Q: What are the two sequences?

A: The target is an archease domain-containing protein from Candidatus Glassbacteria, possibly just one domain of it: MKKKKWALFEHTADLGLYIYGRDRRELYEAAAGALMAQITAPEKIRPARERIVELSADSPEALLRDWMAEILYLCNALGWLTAEAGIESLTGNTLKAVLRGEALDSQRHEIGAEIKAVTWHRLKIEKLEPEGILRATVVLDV

The starting design is a 78-residue minibinder: SPKQTISPEDLEEMKRFGREVTGTEEDRAEFERLVEEGDYLEALRLLARLWLKYPIAENIEEFIDFLQRMNRELKAQQ

Structure prediction before any mutation:
Amino acid sequence: MKKKKWALFEHTADLGLYIYGRDRRELYEAAAGALMAQITAPEKIRPARERIVELSADSPEALLRDWMAEILYLCNALGWLTAEAGIESLTGNTLKAVLRGEALDSQRHEIGAEIKAVTWHRLKIEKLEPEGILRATVVLDV
Amino acid sequence: SPKQTISPEDLEEMKRFGREVTGTEEDRAEFERLVEEGDYLEALRLLARLWLKYPIAENIEEFIDFLQRMNRELKAQQ
């Protein structure tokens, strides 16, 4: 059973996410799960095939947005669903990750929300006390 | 020496989160010990560590807000 490290928050017409992690690697992995959970039932996605993703950005927030945007692009443009995301390396604001998933199968996958974009609106990563929990705030355009 | 102080309402909320946060029997016993001894700051830190390790909580935002507020208030007593 996958552990949930995200929560929805109230927002006007868009979909707001708080995403949590002990460090940035865990935060970005949780972000992939949070996004996919808004799209379909994550347990219905088989981790059957791998894809490598390599991204660089100017800040941790920009990298988070670009990471989630890449996963959304795979879904919306290529019909490929991410079941699992593993960050293999995260150095500065450059990541390499392995995504495991499969092509959309209309007989098995039921698409929930139509997500148009991962926005820059209110995008931030903050360190919360006690124990230094990382929280990302991300707004999705639906 | 004087124990840390929290309101009865906050103590009940802390105990409620202690029941909701996943952990081993040893973790729960340690939490109960810290609360019984009035070491509420360490009890709070234990809740945060357990949540990070076992992050299944229904009311994540209420929990996080509680952690942050209580941390500020308890540290102010030092």

All structures and effects here are computed, by comparing predicted interfaces, and none is measured.

Q: Where does the binder sit?

A: It lies across target strands carrying A7, Y18, Y20, L128 and I133, flanked by loops with K3, K5, R22, P130 and E131. The binder's third helix meets mainly P130, E131, I133, Y20 and R22. Its fourth helix runs over A7, Y18, Y20, L128 and P130, and the loop joining the two faces K3 and K5.

Q: True or false: A48F, in the third helix, would cost the binder some predicted binding.

A: True, and the loss is large. A48 sits against the target's E131, and with phenylalanine the binder has no reliable placement. The ring probably needs more room than the target's loop allows.

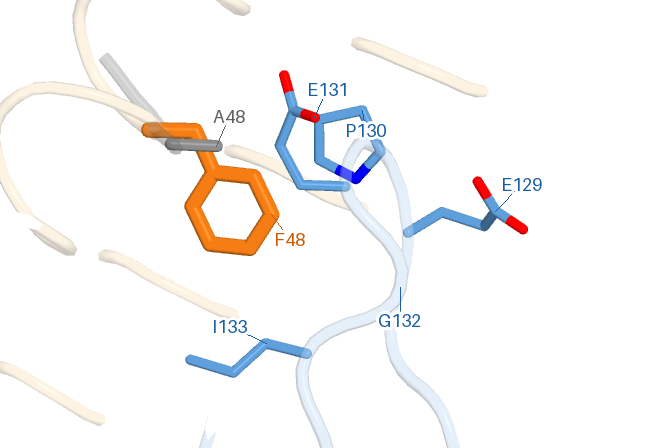
A48F near target residues E129 to I133, with the old side chain gray, the new one orange and the target's residues blue. These views use one predicted model apiece and draw its polar contacts as dashes; the discussion ignores those that don't recur across predictions.

Q: True or false: relative to the running best, Y54D with I64D would favor predicted binding.

A: False; the pair strongly disfavors it. Y54, in the third helix, only grazes the target's K3, while I64, in the fourth, rests on its Y20. Afterward the docking is uncertain. Burying a charge against that ring could be costly, though either edit may be responsible.

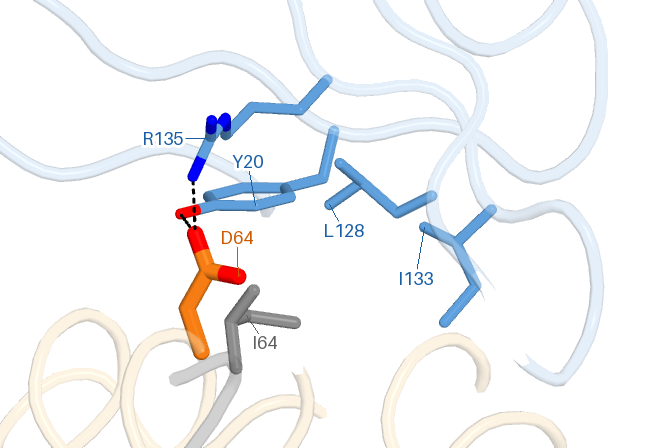
I64D with target residues Y20, L128, I133 and R135.

Q: Identify the impact of R45N, in the third helix, on predicted binding strength.

A: It decreases. R45 lies along the target's E131, and the asparagine candidate has no dependable binding position. A short, neutral side chain presumably lacks the reach and charge that suit this acidic spot.

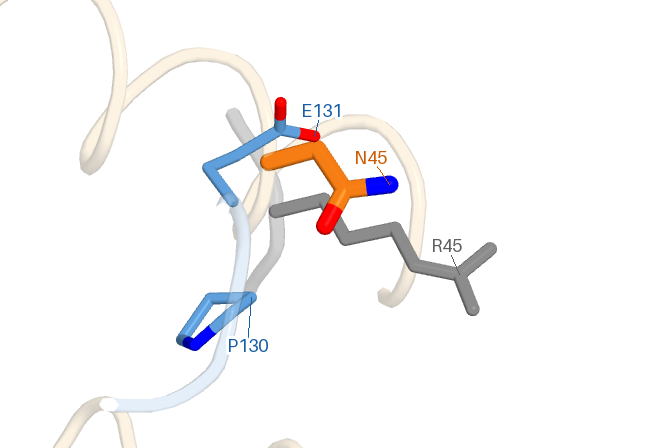
R45N beside the target's P130 and E131.

Q: Would R49M with Q68E cost the binder some predicted binding?

A: Yes, a great deal. R49, in the third helix, forms a salt bridge with the target's E131, and Q68, in the fourth, touches its L128. No clear complex emerges after the edits. Methionine cannot form that bridge, and glutamate brings charge beside a leucine, but their effects cannot be separated.

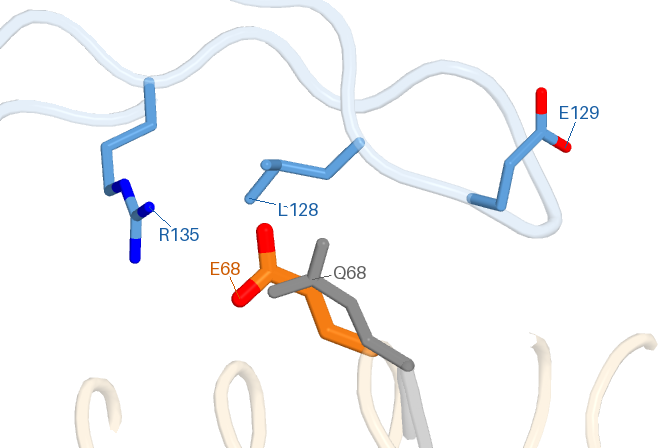
Q68E with target residues L128, E129 and R135.

Q: True or false: R49Y alone would favor predicted binding.

A: False; it disfavors binding. Tyrosine has bulk but no positive charge for the target's E131, and the binder's placement becomes doubtful. This isolated edit suggests that the salt bridge matters.

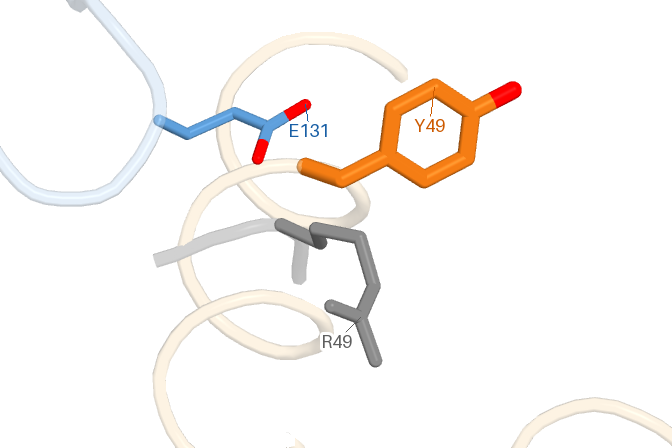
R49Y next to the target's E131.

Q: Identify the impact of I56L with L67F on predicted binding strength.

A: It falls sharply. I56, in the connecting loop, contacts the target's K3, and L67, in the fourth helix, just brushes its E129, P130 and I133. The candidate has no trustworthy docking. Phenylalanine may crowd that corner, although the changed branching at 56 could also contribute.

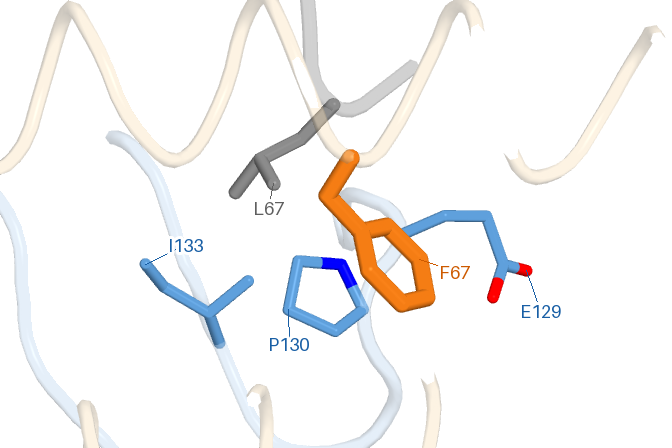
L67F with target residues E129, P130 and I133.

Q: True or false: R45Q would cost the binder some predicted binding.

A: True, binding is lost. Glutamine reaches farther than asparagine, yet the arrangement that sets R45 against the target's E131 again becomes uncertain. Both amides lack arginine's charge and full length, so either property could be what counts.

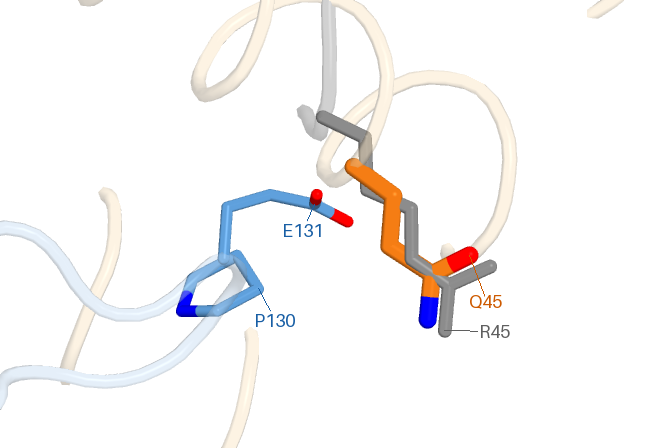
R45Q beside the target's P130 and E131.

Q: Relative to the running best, would P55G with E61I favor predicted binding?

A: Yes, strongly, and this candidate becomes the running best. P55, in the connecting loop, leans on the target's K3 and K5, whereas glycine only skims K5. In the fourth helix, E61 contacts just the target's Y18, while isoleucine covers A7, F9 and Y18. The binder's W51 also gains contact with K5. Isoleucine plausibly suits this nonpolar patch better than a carboxylate, and glycine may let the loop settle, but neither edit can take the credit alone.

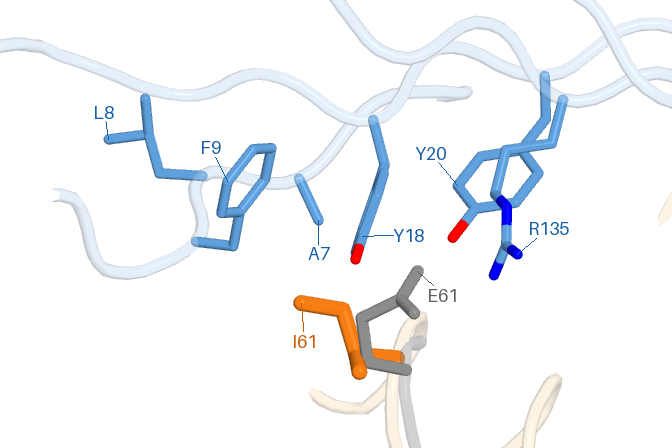
E61I among target residues A7, F9, Y18 and Y20.

Q: Identify the impact of L67V with Q68K, both in the fourth helix, on predicted binding strength.

A: It drops steeply. L67 lightly touches the target's E129, P130 and I133, and Q68 meets its L128; the edited binder finds no convincing position. Valine is shorter and less favorable in helices, and lysine puts a charge near the target's L128 and R135. Either could hurt.

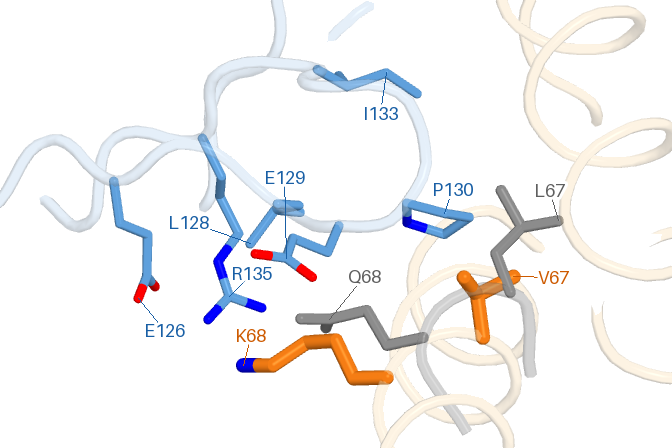
L67V and Q68K with target residues including L128, P130, I133 and R135.

Q: True or false: L52W, in the third helix, would cost the binder some predicted binding.

A: True, binding weakens. In the running best, L52 contacts the target's R22 and I133, and its backbone hydrogen-bonds to K5. Tryptophan keeps all this and adds side-chain contact with the target's K5, Y20, G21 and E26. The binder's R45 picks up P130, but its W51 loses K5. The large ring may disturb its neighbor; in any case, touching more residues does not guarantee a better fit.

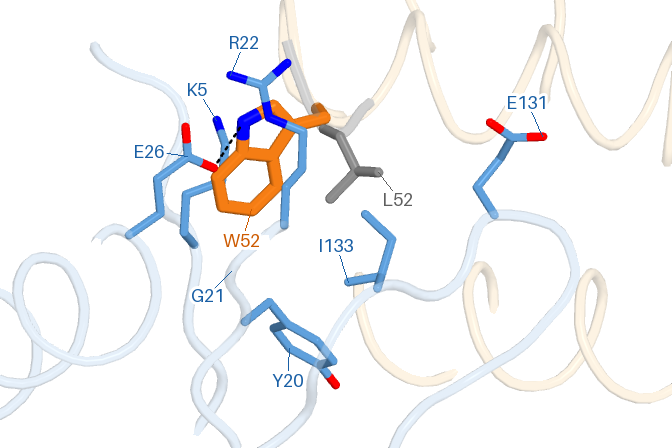
L52W among target residues including K5, Y20, R22 and I133.

Q: True or false: N71R, in the fourth helix, would favor predicted binding.

A: False; it heavily disfavors binding. N71 nestles against the target's E129 and P130, and with arginine the complex is poorly defined. Despite the nearby negative charge, this spot may have room only for a compact side chain.

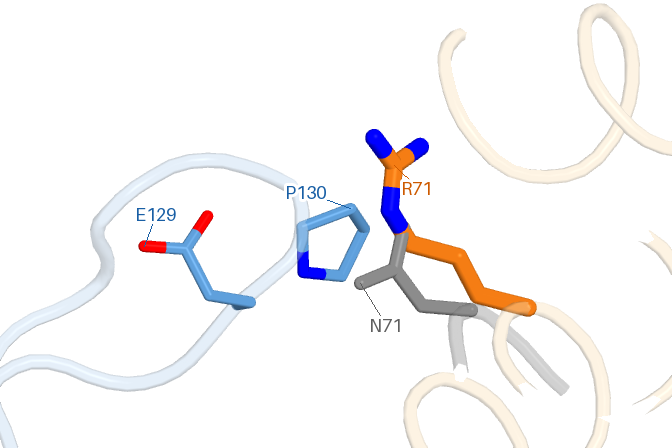
N71R beside the target's E129 and P130.

Q: Identify the impact of W51Y with I64L on predicted binding strength.

A: It decreases greatly, and the binder shifts on the target. W51, in the third helix, spans the target's K5, Y20 and I133, whereas tyrosine meets R22 and I133. Leucine at 64 keeps Y20 and adds I133. Elsewhere, the binder's A48, L52 and I60 gain P130, E131 and K5 respectively, but L44 leaves P130, I60 leaves Y20, and L52 loses its hydrogen bond to K5. Reduced coverage of Y20 may explain the loss, though it cannot be assigned to one edit.

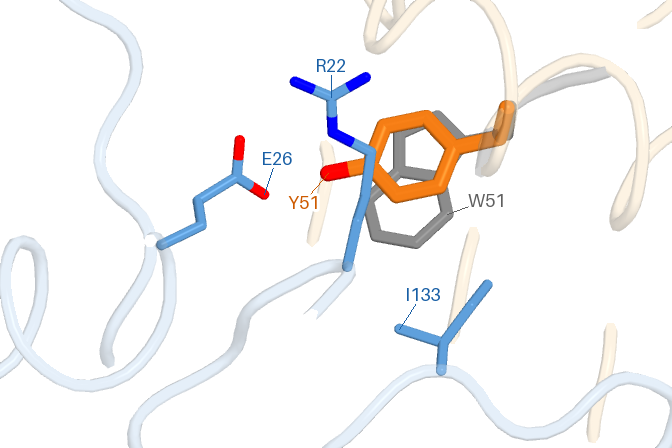
W51Y with target residues R22, E26 and I133, the old binder superimposed on the new pose.

Q: Would A48Y cost the binder some predicted binding?

A: Yes, the loss is large. Alanine fits against the target's E131, while tyrosine, like phenylalanine, leaves the docking unresolved. The two results suggest that the helix approaches too closely here for an aromatic ring.

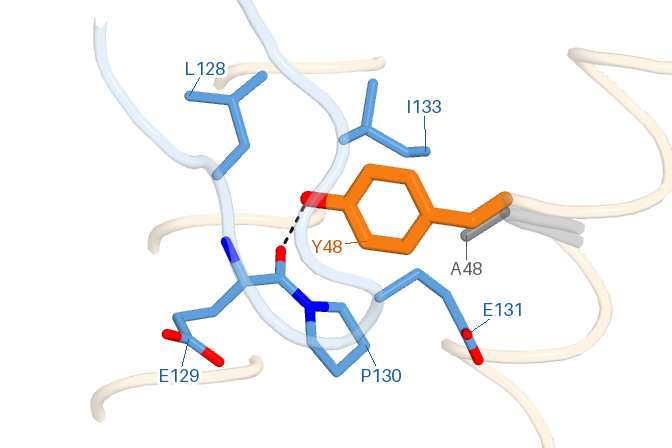
A48Y with target residues L128, E129, P130, E131 and I133.

Q: True or false: relative to the running best, I61S would favor predicted binding.

A: False; it disfavors binding. Isoleucine covers the target's A7, F9 and Y18, while serine makes only glancing contact with A7 and Y18. This supports a role for nonpolar bulk at 61, without revealing how much P55G contributes.

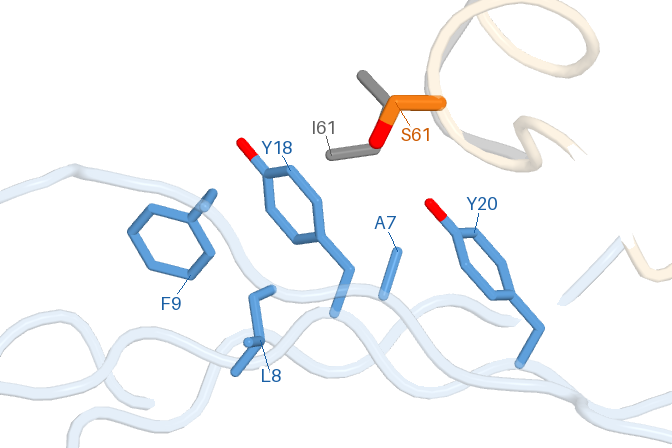
I61S among target residues A7, F9, Y18 and Y20.

Q: Identify the impact of G38R, in the loop before the third helix, on predicted binding strength.

A: It increases, and G38R joins P55G and E61I in the running best. Neither glycine nor arginine makes lasting contact with the target, so the contacts do not explain the gain. An effect on the binder's own fold or charge is possible.

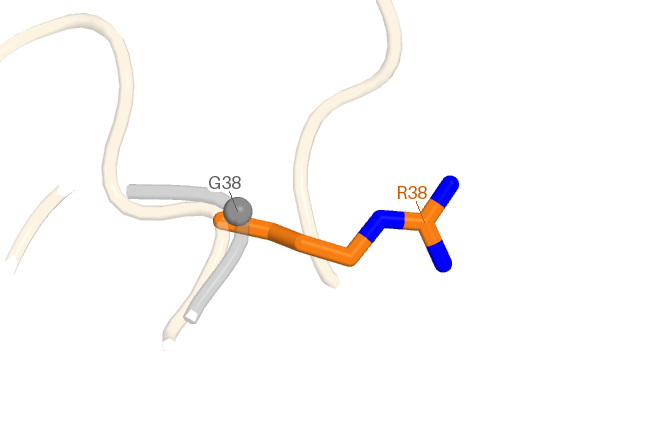
G38R, with no target residue close enough to be drawn.

Q: True or false: W51L with L52Y would cost the binder some predicted binding.

A: True, and substantially. Together W51 and L52 engage the target's K5, Y20, R22 and I133, and exchanging them leaves no reliable pose. The edits shrink 51 and enlarge 52, in line with the earlier losses at these positions, but their shares are unknown.

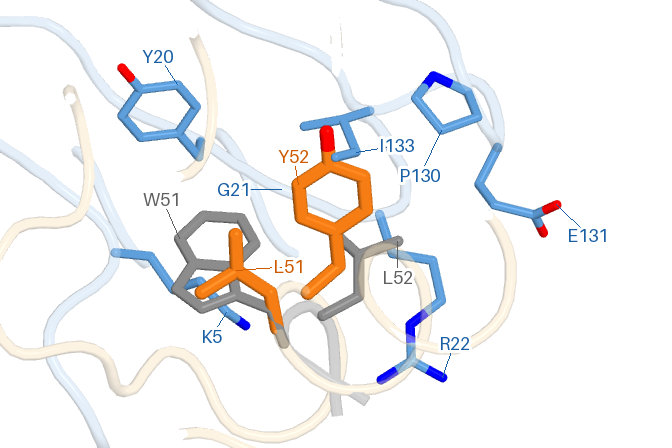
W51L and L52Y laid onto the earlier design's pose, with target residues including K5, Y20, R22 and I133.

Q: Would R28M, in the second helix, favor predicted binding?

A: No, it disfavors binding. Neither side chain touches the target consistently, so the interface offers no explanation. Arginine might help stabilize the binder itself.

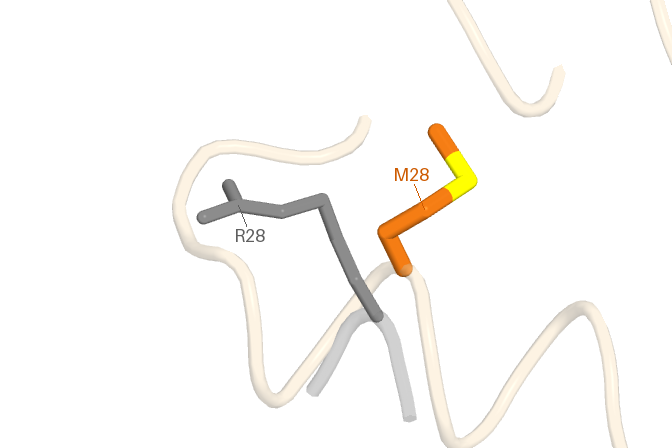
R28M, with no target residue near enough to show.

Q: Identify the impact of I56K, in the connecting loop, on predicted binding strength.

A: It decreases. In the running best, I56 no longer holds a regular contact with the target, and lysine makes none either, but the binder's N71 loses contact with the target's E129. Repulsion from the target's nearby K3 is conceivable, though the contacts do not establish it.

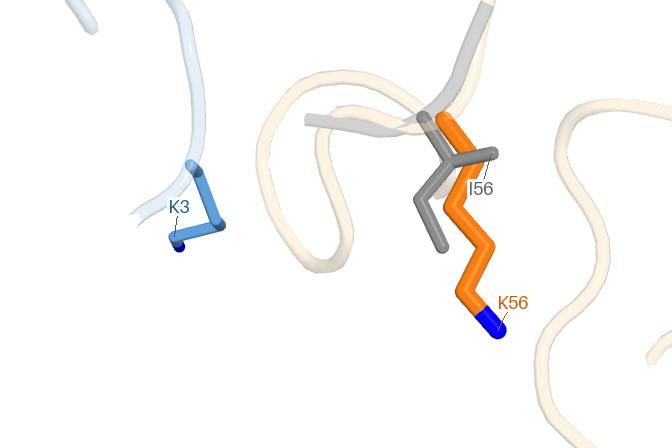
I56K near the target's K3.

Q: True or false: G23E, in a loop, would cost the binder some predicted binding.

A: False; binding is retained at about the same level. Both residues stay clear of the target, and the edit is not carried forward.

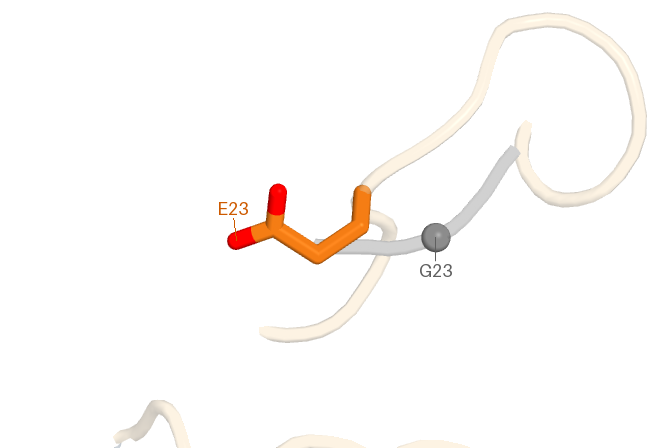
G23E, with no target residue in drawing range.

Q: Which design is best overall?

A: The one carrying G38R, P55G and E61I has a confidently modelled interface and is predicted to bind far better than the start: SPKQTISPEDLEEMKRFGREVTGTEEDRAEFERLVEERDYLEALRLLARLWLKYGIAENIIEFIDFLQRMNRELKAQQ

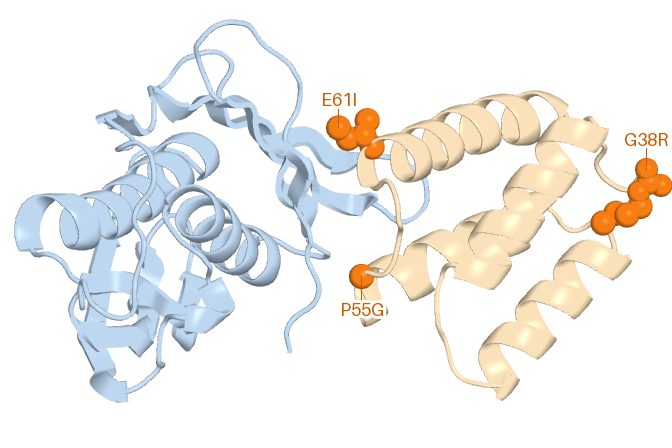
The final complex, with the target pale blue, the binder pale orange and the side chains that differ from the start as orange spheres.

Q: What does this target want from a binder?

A: The predictions favor nonpolar cover for its strands. The binder's W51, I60 and I64 gather around the target's Y20, I61 lies on A7 and Y18, and L52 meets R22 and I133 while hydrogen-bonding through its backbone to K5. Isoleucine is preferred to serine at 61, and leucine to tryptophan at 52. The case for keeping W51, I64, L67 and Q68 rests on paired edits, as does that for glycine at 55.

At the target's loop from E129 to E131, the predictions favor arginines at binder positions 45 and 49, alanine at 48 and a compact asparagine at 71, with L44 against P130. They argue against neutral replacements for those arginines, aromatic rings at 48, arginine at 71 and lysine at 56. Away from the interface, they also favor arginine at 28 and 38, for reasons the contacts leave open.